Designing a minibinder against holo-[acyl-carrier-protein] synthase

The starting design is a helical minibinder of 68 residues that lays its second helix against holo-[acyl-carrier-protein] synthase from Gammaproteobacteria. All structures and outcomes here are computed, so they are plausible predictions that no measurement has checked.

Target sequence: MPIAGIGTDIVEIDRIRQIYLRHPEKFISRILSESEQRDFAEIDNKAAFLAKRFAAKEAAAKALGTGIGEHAAFVDFSVTHSAEGQPILDIQGRAKALMQQRNLVASHISLSDESALALAFVVFETA

Starting design: MTIEEVVEEVAKEKGIKNPNLVLIDYDLLIQEGLSLEELEEEIEEVFGDKGSEGYLFALLKAVKAKNQ

Co-folded model of the target and the binder:
């Protein structure tokens, strides 16, 4: 099945931490889906969690071809995990409509963080 | 010029990656309900000289100039 979209993003965790500390509830509401907010409540390293989610959603939106904006919002995306702990990208709202418009049928995501940085990589497959 | 374009310009000028993060920071700051002048003063008071070198201060200045 052909690859039709690819996106990557990398972000400094400290930039995320600073915004979170200034606007804790509003920032998580802007970035995280409701399900991700429940996951966030149980996480010790909040800044790294947020940074990986930010990078994931930036990468996904780049892979869709638009980036975050009018056609794809951060909350359109959710990162969940399989039973084996692999990240899964779930897409809804305007971003899902765009995915369907482009005939994208599968997504793959990988996340990583190192002390200062979080990285995400997203691939879409077309039919 | 839209706010997104101003954010892009300031982020490029300051060498900042991820301009959407700058936009989010700005949007959340504006939601405090303070005037642009009040926000500019708050950034200077909280961050001192280094705050005025930051992207939020530069962004507020750029927005204020374009609204006049």
């Amino acid at each position: 099945m052909p690859i039709a979209g690819i996106g990557t993003d990398i972000v400094e965790i400290d930039r995320i931490r600073q915004i979170y500390l200034r606007h804790p509830e509003k920032f998580i509401s802007r970035i995280l889906s409701e399900s991700e907010q429940r996951d966030f409540a149980e996480i010790d390293n909040k800044a790294a969690f947020l940074a990986k989610r930010f990078a994931a959603k930036e990468a996904a939106a780049k892979a869709l071809g638009t980036g975050i904006g009018e056609h794809a919002a951060f909350v359109d995306f959710s990162v969940t995990h399989s039973a084996e702990g692999q990240p899964i990208l779930d897409i809804q709202g305007r971003a899902k409509a765009l995915m369907q418009q482009r005939n994208l049928v599968a997504s793959h995501i990988s996340l990583s963080d190192e002390s200062a940085l979080a990285l995400a990589f997203v691939v879409f497959e077309t039919a | 010029m839209t706010i997104e374009e101003v954010v892009e310009e300031v982020a490029k000028e300051k060498g900042i990656k991820n301009p959407n993060l700058v936009l989010i920071d700005y949007d959340l700051l504006i939601q405090e309900g303070l005037s642009l002048e009040e926000l500019e003063e708050e950034i200077e008071e909280v961050f001192g000289d280094k705050g005025s070198e930051g992207y939020l201060f530069a962004l507020l200045k750029a927005v204020k100039a374009k609204n006049q």

The binder's Leu21, Ile24 and Leu28 form a nonpolar stripe over a target patch that includes Ile19, Phe27, Phe54 and Phe74. Around it, binder Asn18 and Asn20 hydrogen-bond to target Asp9 and Glu58, while binder Asp25 and Asp27 form salt bridges with target Arg22 and Arg30. This design is the first baseline, and only a variant that outranks the baseline replaces it.

Binder Asn18 touches target Asp9, Val11 and Phe54, and Asp27 pairs with target Arg30. What do N18V and D27E do? Predicted affinity falls. Glu27 keeps the salt bridge, but Val18 has no lasting contact, and binder Lys17 loses a backbone hydrogen bond to target Arg15. Valine's lack of a polar side chain is a likely cause.

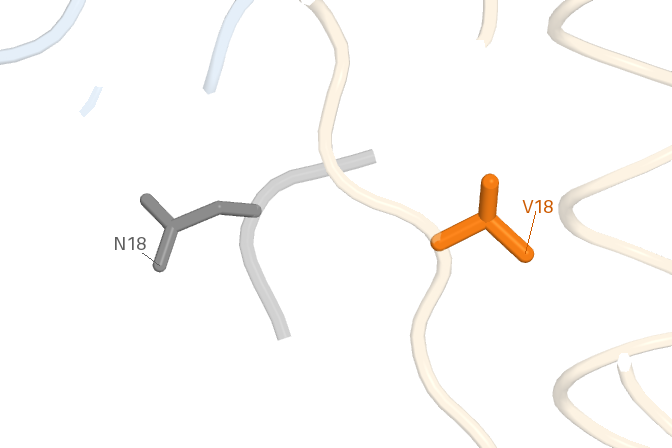
N18V, with the old binder laid onto the new pose, shows the old side chain gray and the new orange; target residues, blue in close-ups, are too distant to appear. The close-ups each come from a single predicted structure, whose polar contacts are dashed; the text follows the consensus of the predictions, so the two can differ.

What about S52D and K61Q, at two positions with no stable hold on the target? This variant comes out ahead in the prediction and becomes the baseline. Asp52 forms a salt bridge with target Arg15, despite lying near target Glu12. That arginine also gains packing from binder Tyr55 and loses its bond to binder Lys17. Since Gln61 stays uninvolved, the new charge pair is the likelier contributor.

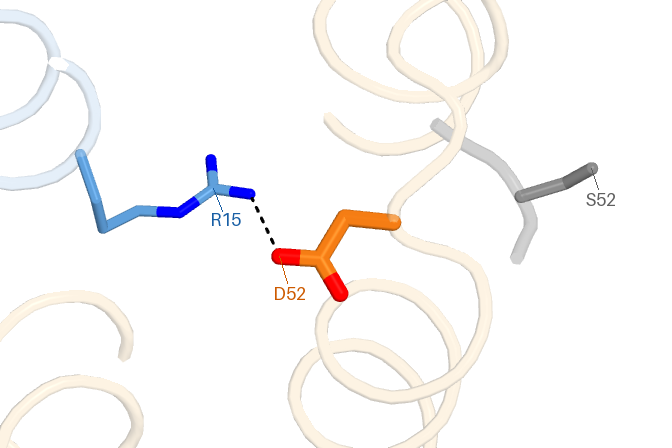
S52D beside target Arg15, with the old binder laid onto the new pose.

Binder Leu21 nestles among target Arg15, Ile16, Ile19, Phe27 and Phe54, while Asp52 pairs with that same arginine. How do L21Y and D52Y fare? Predicted binding is far weaker, and the binder cannot be placed reliably. Tyrosine may be too bulky for the leucine's site, and it cannot supply the aspartate's charge.

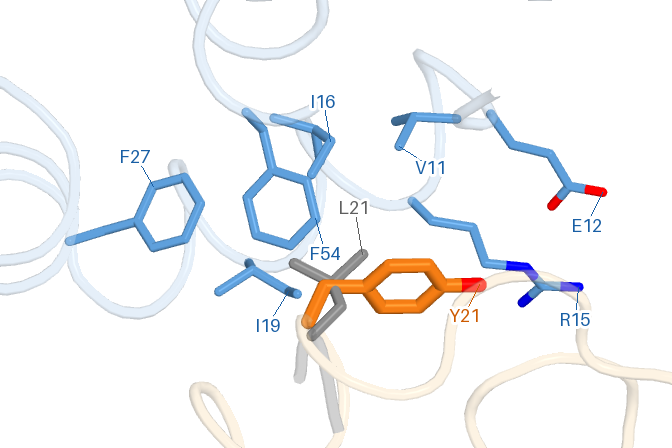
L21Y among target Val11, Glu12, Arg15, Ile16, Ile19, Phe27 and Phe54.

Binder Leu28 rests on target His23, Lys26 and Phe27. What follows from L28V, with D52E at the bridge to target Arg15? The variant ranks far worse. Glu52 preserves the bridge, but Val28 reaches only His23, which suggests that valine is too short.

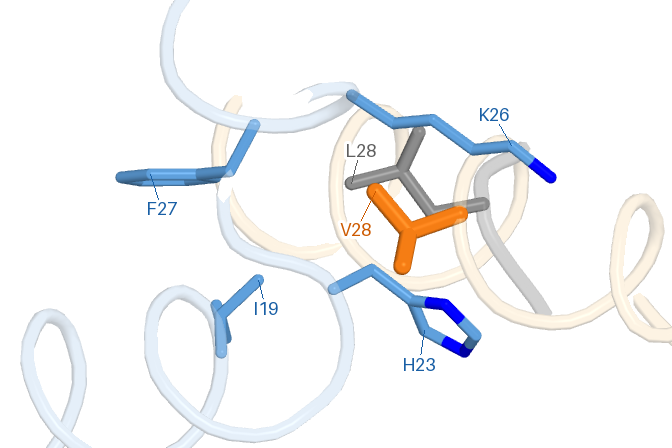
L28V with target Ile19, His23, Lys26 and Phe27.

And if the same packing leucine and bridging aspartate undergo L28S and D52W? Predicted affinity falls steeply, with no dependable bound arrangement. Serine offers little nonpolar surface and tryptophan has no charge, so either could be responsible.

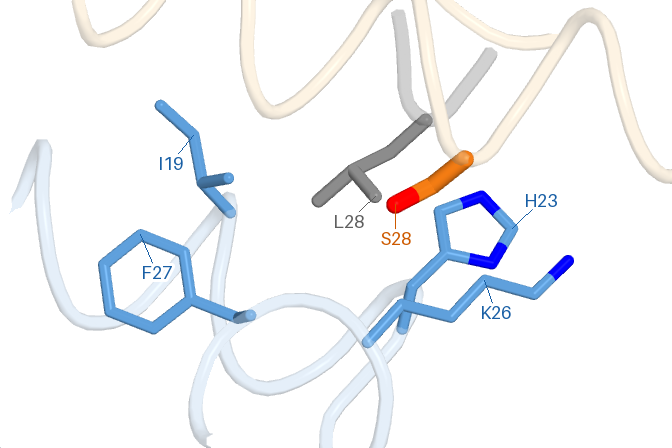
L28S with target Ile19, His23, Lys26 and Phe27.

Binder Asn20 hydrogen-bonds to target Glu58 and lies against target Ile68 and Phe74, while Lys50 grazes target Gln18. Do N20D and K50R matter? The ranking hardly moves, and the baseline stays. Asp20 packs only against Glu58, now a like charge, and Arg50 has no steady partner. The contacts do not explain this tolerance.

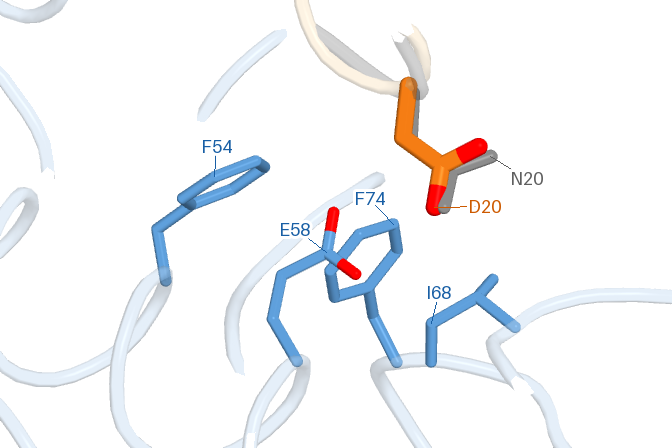
N20D near target Phe54, Glu58, Ile68 and Phe74.

Binder Glu32 leans on target His23, and Leu59 has no regular target contact. What comes of E32K and L59M? Predicted affinity rises, and both are carried forward. Lys32 only brushes His23, Met59 gains no partner, and binder Leu21 loses target Phe27. Binder Asp52 is no longer close to target Glu12, which may ease repulsion, though the cause is unclear.

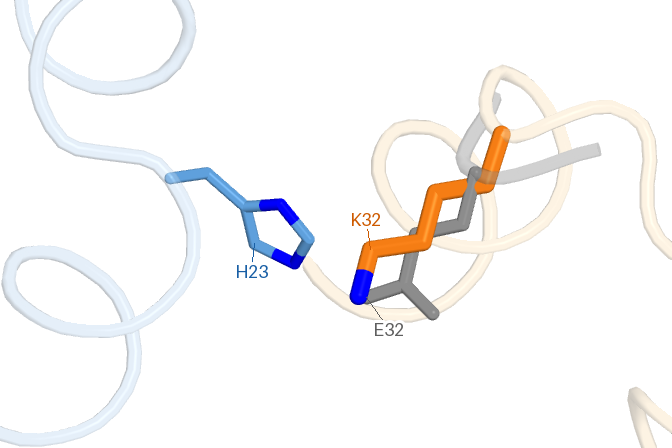
E32K next to target His23.

Neither Leu56 nor Phe57, in the binder's fourth helix, holds on to the target. How does the design respond to L56R and F57Y? It ranks better and becomes the baseline. The new residues do not engage the target either, and binder Phe47 stops packing against target Arg22, so the contacts leave the gain unexplained.

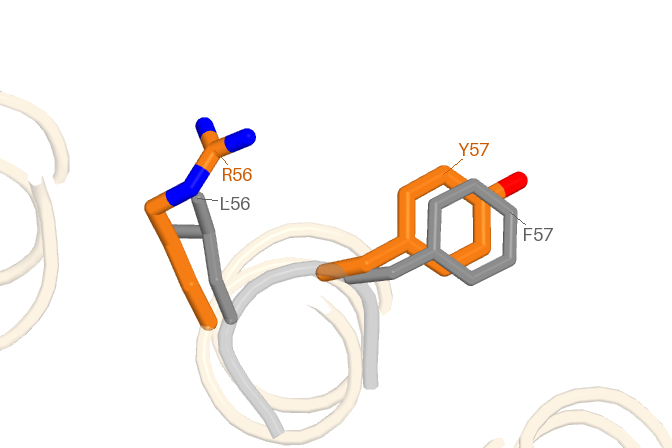
L56R and F57Y, with no target residue near enough to draw.

Binder Leu29 skims target His23, and Asp52 still pairs with target Arg15. What is the effect of L29K and D52Q? Together they are expected to hurt badly. Lys29 puts a positive charge near target Arg22, and Gln52 gives up the bridge. Added repulsion and lost attraction may both contribute.

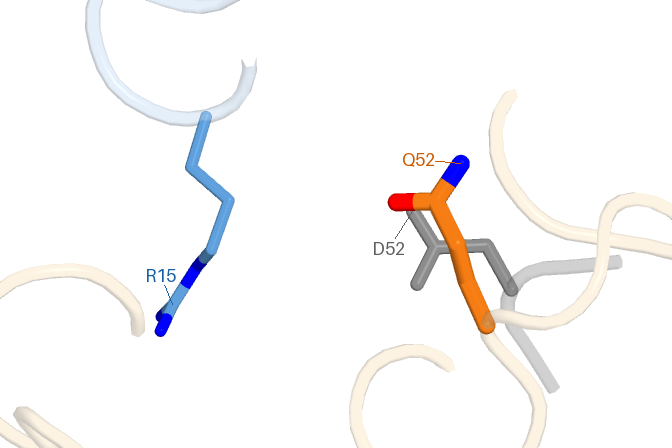
D52Q beside target Arg15.

Binder Leu28 covers target His23, Lys26 and Phe27, and Gln31 hydrogen-bonds to that lysine. Where do L28A and Q31H leave the design? It comes out far behind in the prediction. Ala28 misses Phe27, His31 scarcely meets Lys26, and neighboring contacts shift. This end of the helix probably loses its anchoring.

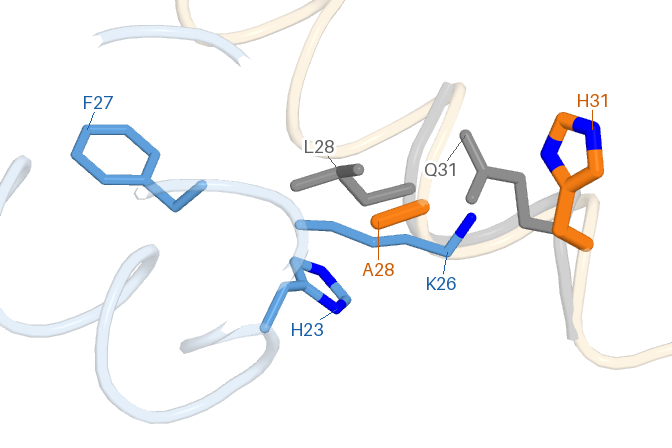
L28A and Q31H with target His23, Lys26 and Phe27.

Binder Leu21 now sits against target Arg15, Ile16, Ile19 and Phe54. What happens with L21I, plus D52S at the Arg15 bridge? Predicted binding is much weaker. Ile21 trades target Ile16 for Val11, Ser52 finds no lasting partner, and binder Asn18 and Ile24 each lose some packing. The altered branching, the lost bridge or both could account for it.

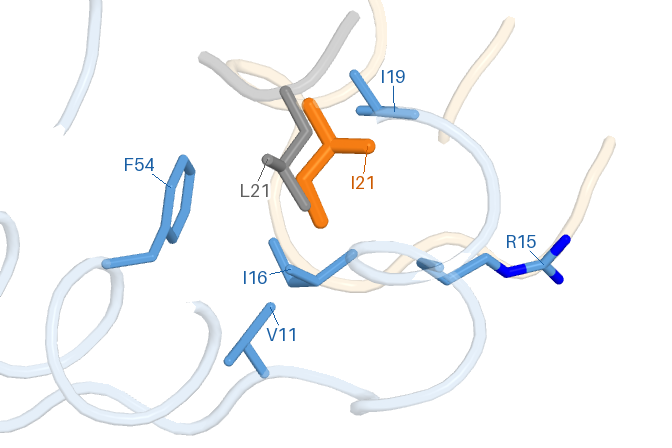
L21I among target Val11, Arg15, Ile16, Ile19 and Phe54.

What if L28R and Q31M replace the leucine and glutamine that both meet target Lys26? The variant ranks far worse and has no trustworthy pose. Arginine may suit the aromatic patch poorly, and methionine cannot reproduce glutamine's hydrogen bond.

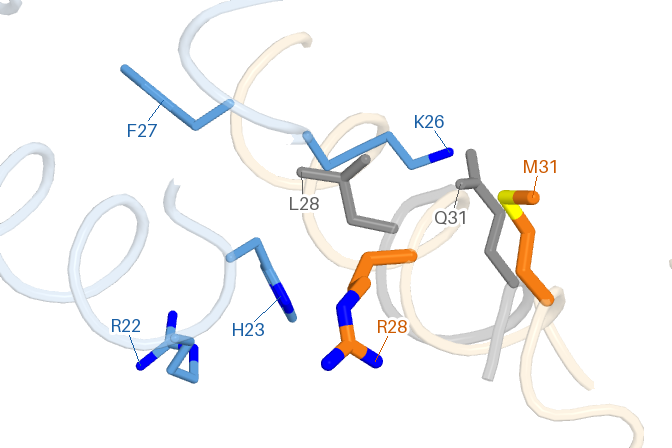
L28R and Q31M with target Arg22, His23, Lys26 and Phe27.

How do L21W and D52M perform in place of the leucine by target Ile16 and the aspartate paired with target Arg15? Predicted affinity drops sharply, and the binder's position is uncertain. Tryptophan plausibly crowds the site, while methionine removes the charge.

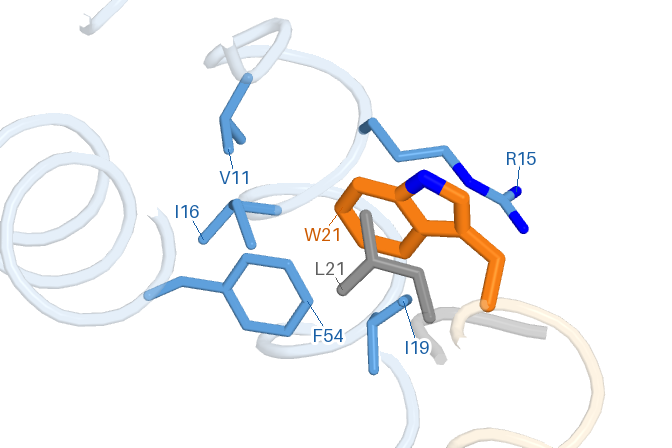
L21W among target Val11, Arg15, Ile16, Ile19 and Phe54.

Binder Asp25 touches target Ile19 and pairs with target Arg22, while Tyr55 lies on target Arg15. What do D25N and Y55F bring? These substitutions are expected to hurt greatly. Both new residues keep their packing, but the Arg22 salt bridge disappears. That loss is the likelier cause, although the tyrosine hydroxyl could matter too.

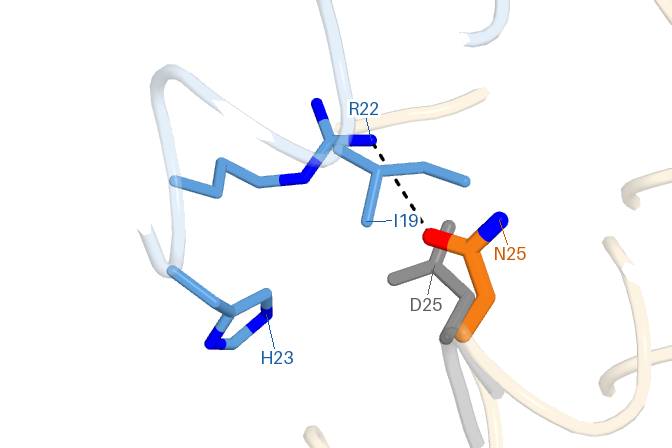
D25N near target Ile19, Arg22 and His23.

With binder Leu28 on target Phe27 and Gln31 bonded to target Lys26, what results from L28D and Q31R? The design falls well behind in the prediction. Asp28 keeps target His23 and gains a bridge to target Arg30, but Arg31 brings a like charge near that arginine. The new bridge apparently cannot offset this and the lost contacts with Lys26 and Phe27.

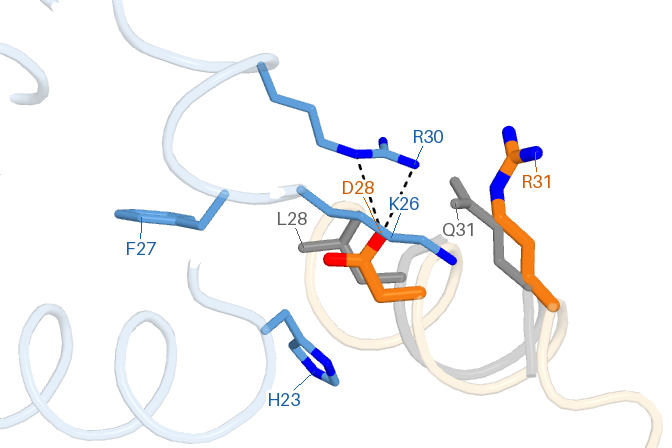
L28D and Q31R with target His23, Lys26, Phe27 and Arg30.

Binder Leu21 occupies the largely nonpolar site around target Ile19, and Phe47 lightly touches target Arg15 and Arg22. How do L21K and F47Y compare? Predicted binding is far weaker, and no convincing pose emerges. Lysine probably pays for carrying a charge among nonpolar groups beside Arg15.

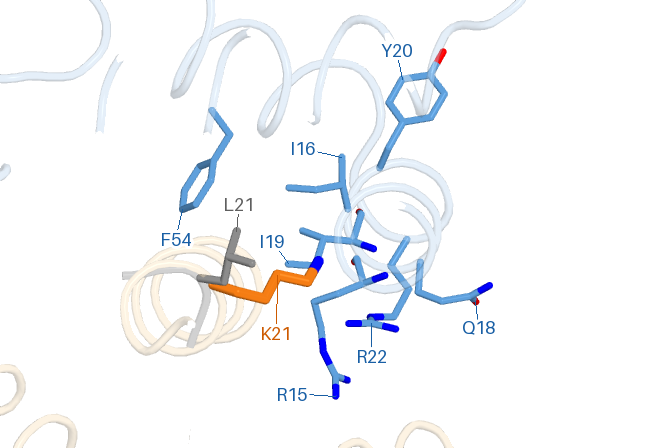
L21K, laid onto the earlier design's pose, with target Arg15, Ile16, Gln18, Ile19, Tyr20, Arg22 and Phe54.

Binder Asp27 pairs with target Arg30, and Leu28 spans target His23, Lys26 and Phe27. What of D27E and L28Q? The variant ranks much worse. The bridge survives, but Gln28 loses Phe27, suggesting that length without nonpolar character is not enough.

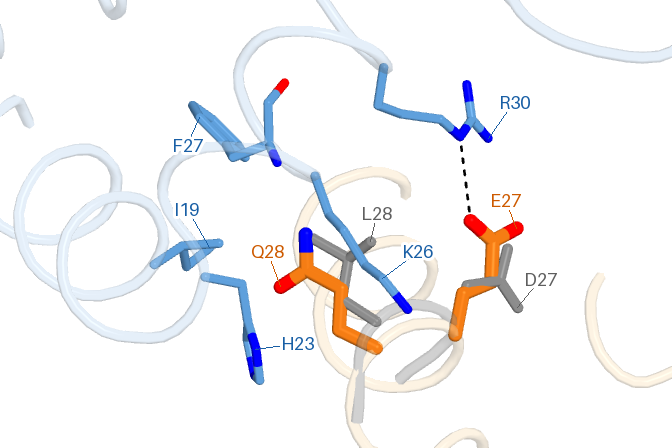
L28Q and D27E with target Ile19, His23, Lys26, Phe27 and Arg30.

What happens when L28P changes that same leucine and D52E lengthens the partner of target Arg15? Predicted affinity falls a long way. Pro28 retains only target His23, Glu52 makes no stable bridge this time, and other contacts rearrange. Proline may also distort the helix.

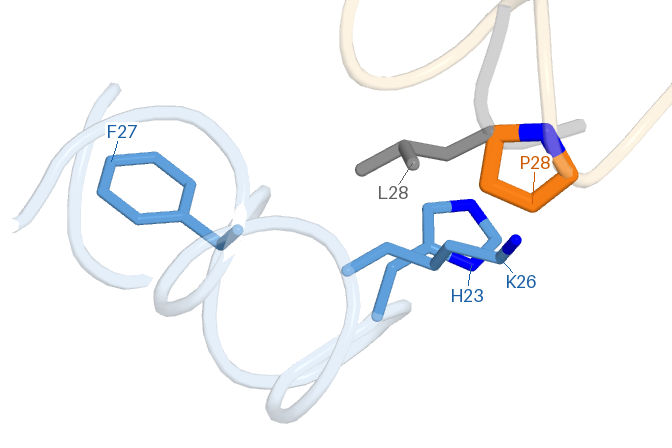
L28P with target His23, Lys26 and Phe27.

Binder Asp52 bridges to target Arg15, while Gly54 has no consistent contact. How do D52S and G54A turn out? The prediction is about level, so the baseline stays. Here Ser52 hydrogen-bonds to Arg15, perhaps standing in for the bridge, and Ala54 gains no partner. This hints that L21I was the costlier substitution when it accompanied D52S.

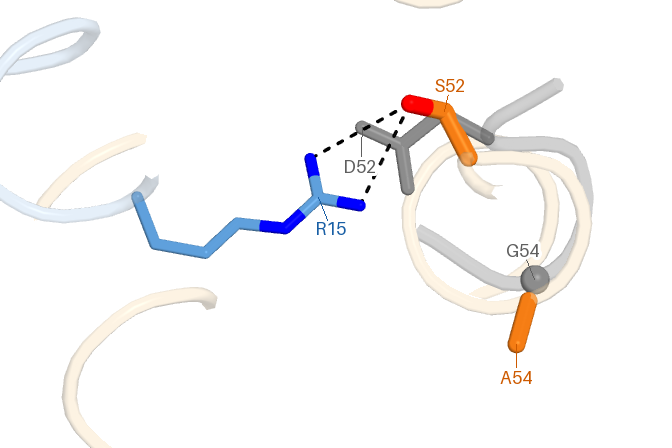
D52S and G54A near target Arg15.

The best design carries E32K, S52D, L56R, F57Y, L59M and K61Q. It ranks far better than the start, and its interface is predicted with confidence.

Final design: MTIEEVVEEVAKEKGIKNPNLVLIDYDLLIQKGLSLEELEEEIEEVFGDKGDEGYRYAMLQAVKAKNQ

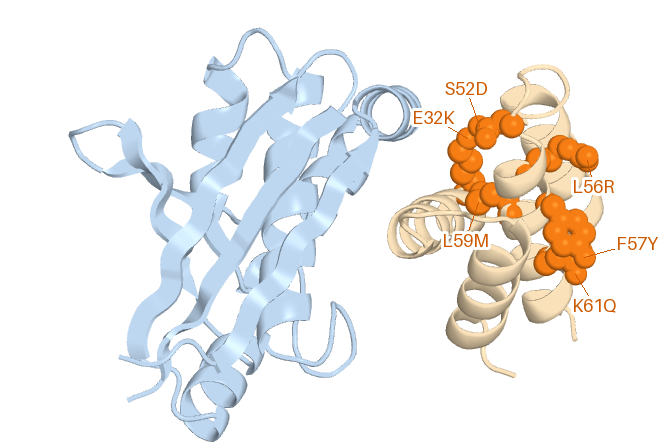
The whole final complex, with the target pale blue, the binder pale orange and side chains that differ from the start as orange spheres.

The predictions favor a binder helix with a nonpolar center: Leu21 against target Ile16, Ile19 and Phe54, Ile24 against target Phe27 and Phe74, and Leu28 across target His23, Lys26 and Phe27. Ile24 is never varied, but every variant replacing either leucine ranks far worse, though always with a second substitution.

Around that center, they favor binder Asp25, Asp27 and Asp52 facing target Arg22, Arg30 and Arg15, respectively, with a hydrogen-bonding serine a possible alternative at position 52. Binder Asn18 and Gln31 supply amide hydrogen bonds to target Asp9 and Lys26, while binder Val46 and Tyr55 rest against target Arg22 and Arg15. Binder position 20 appears to accept asparagine or aspartate. The predictions argue against aromatic, charged or differently branched residues at binder position 21, shorter or polar residues at 28, loss of the acid at 25, and positive charges beside the target's arginines.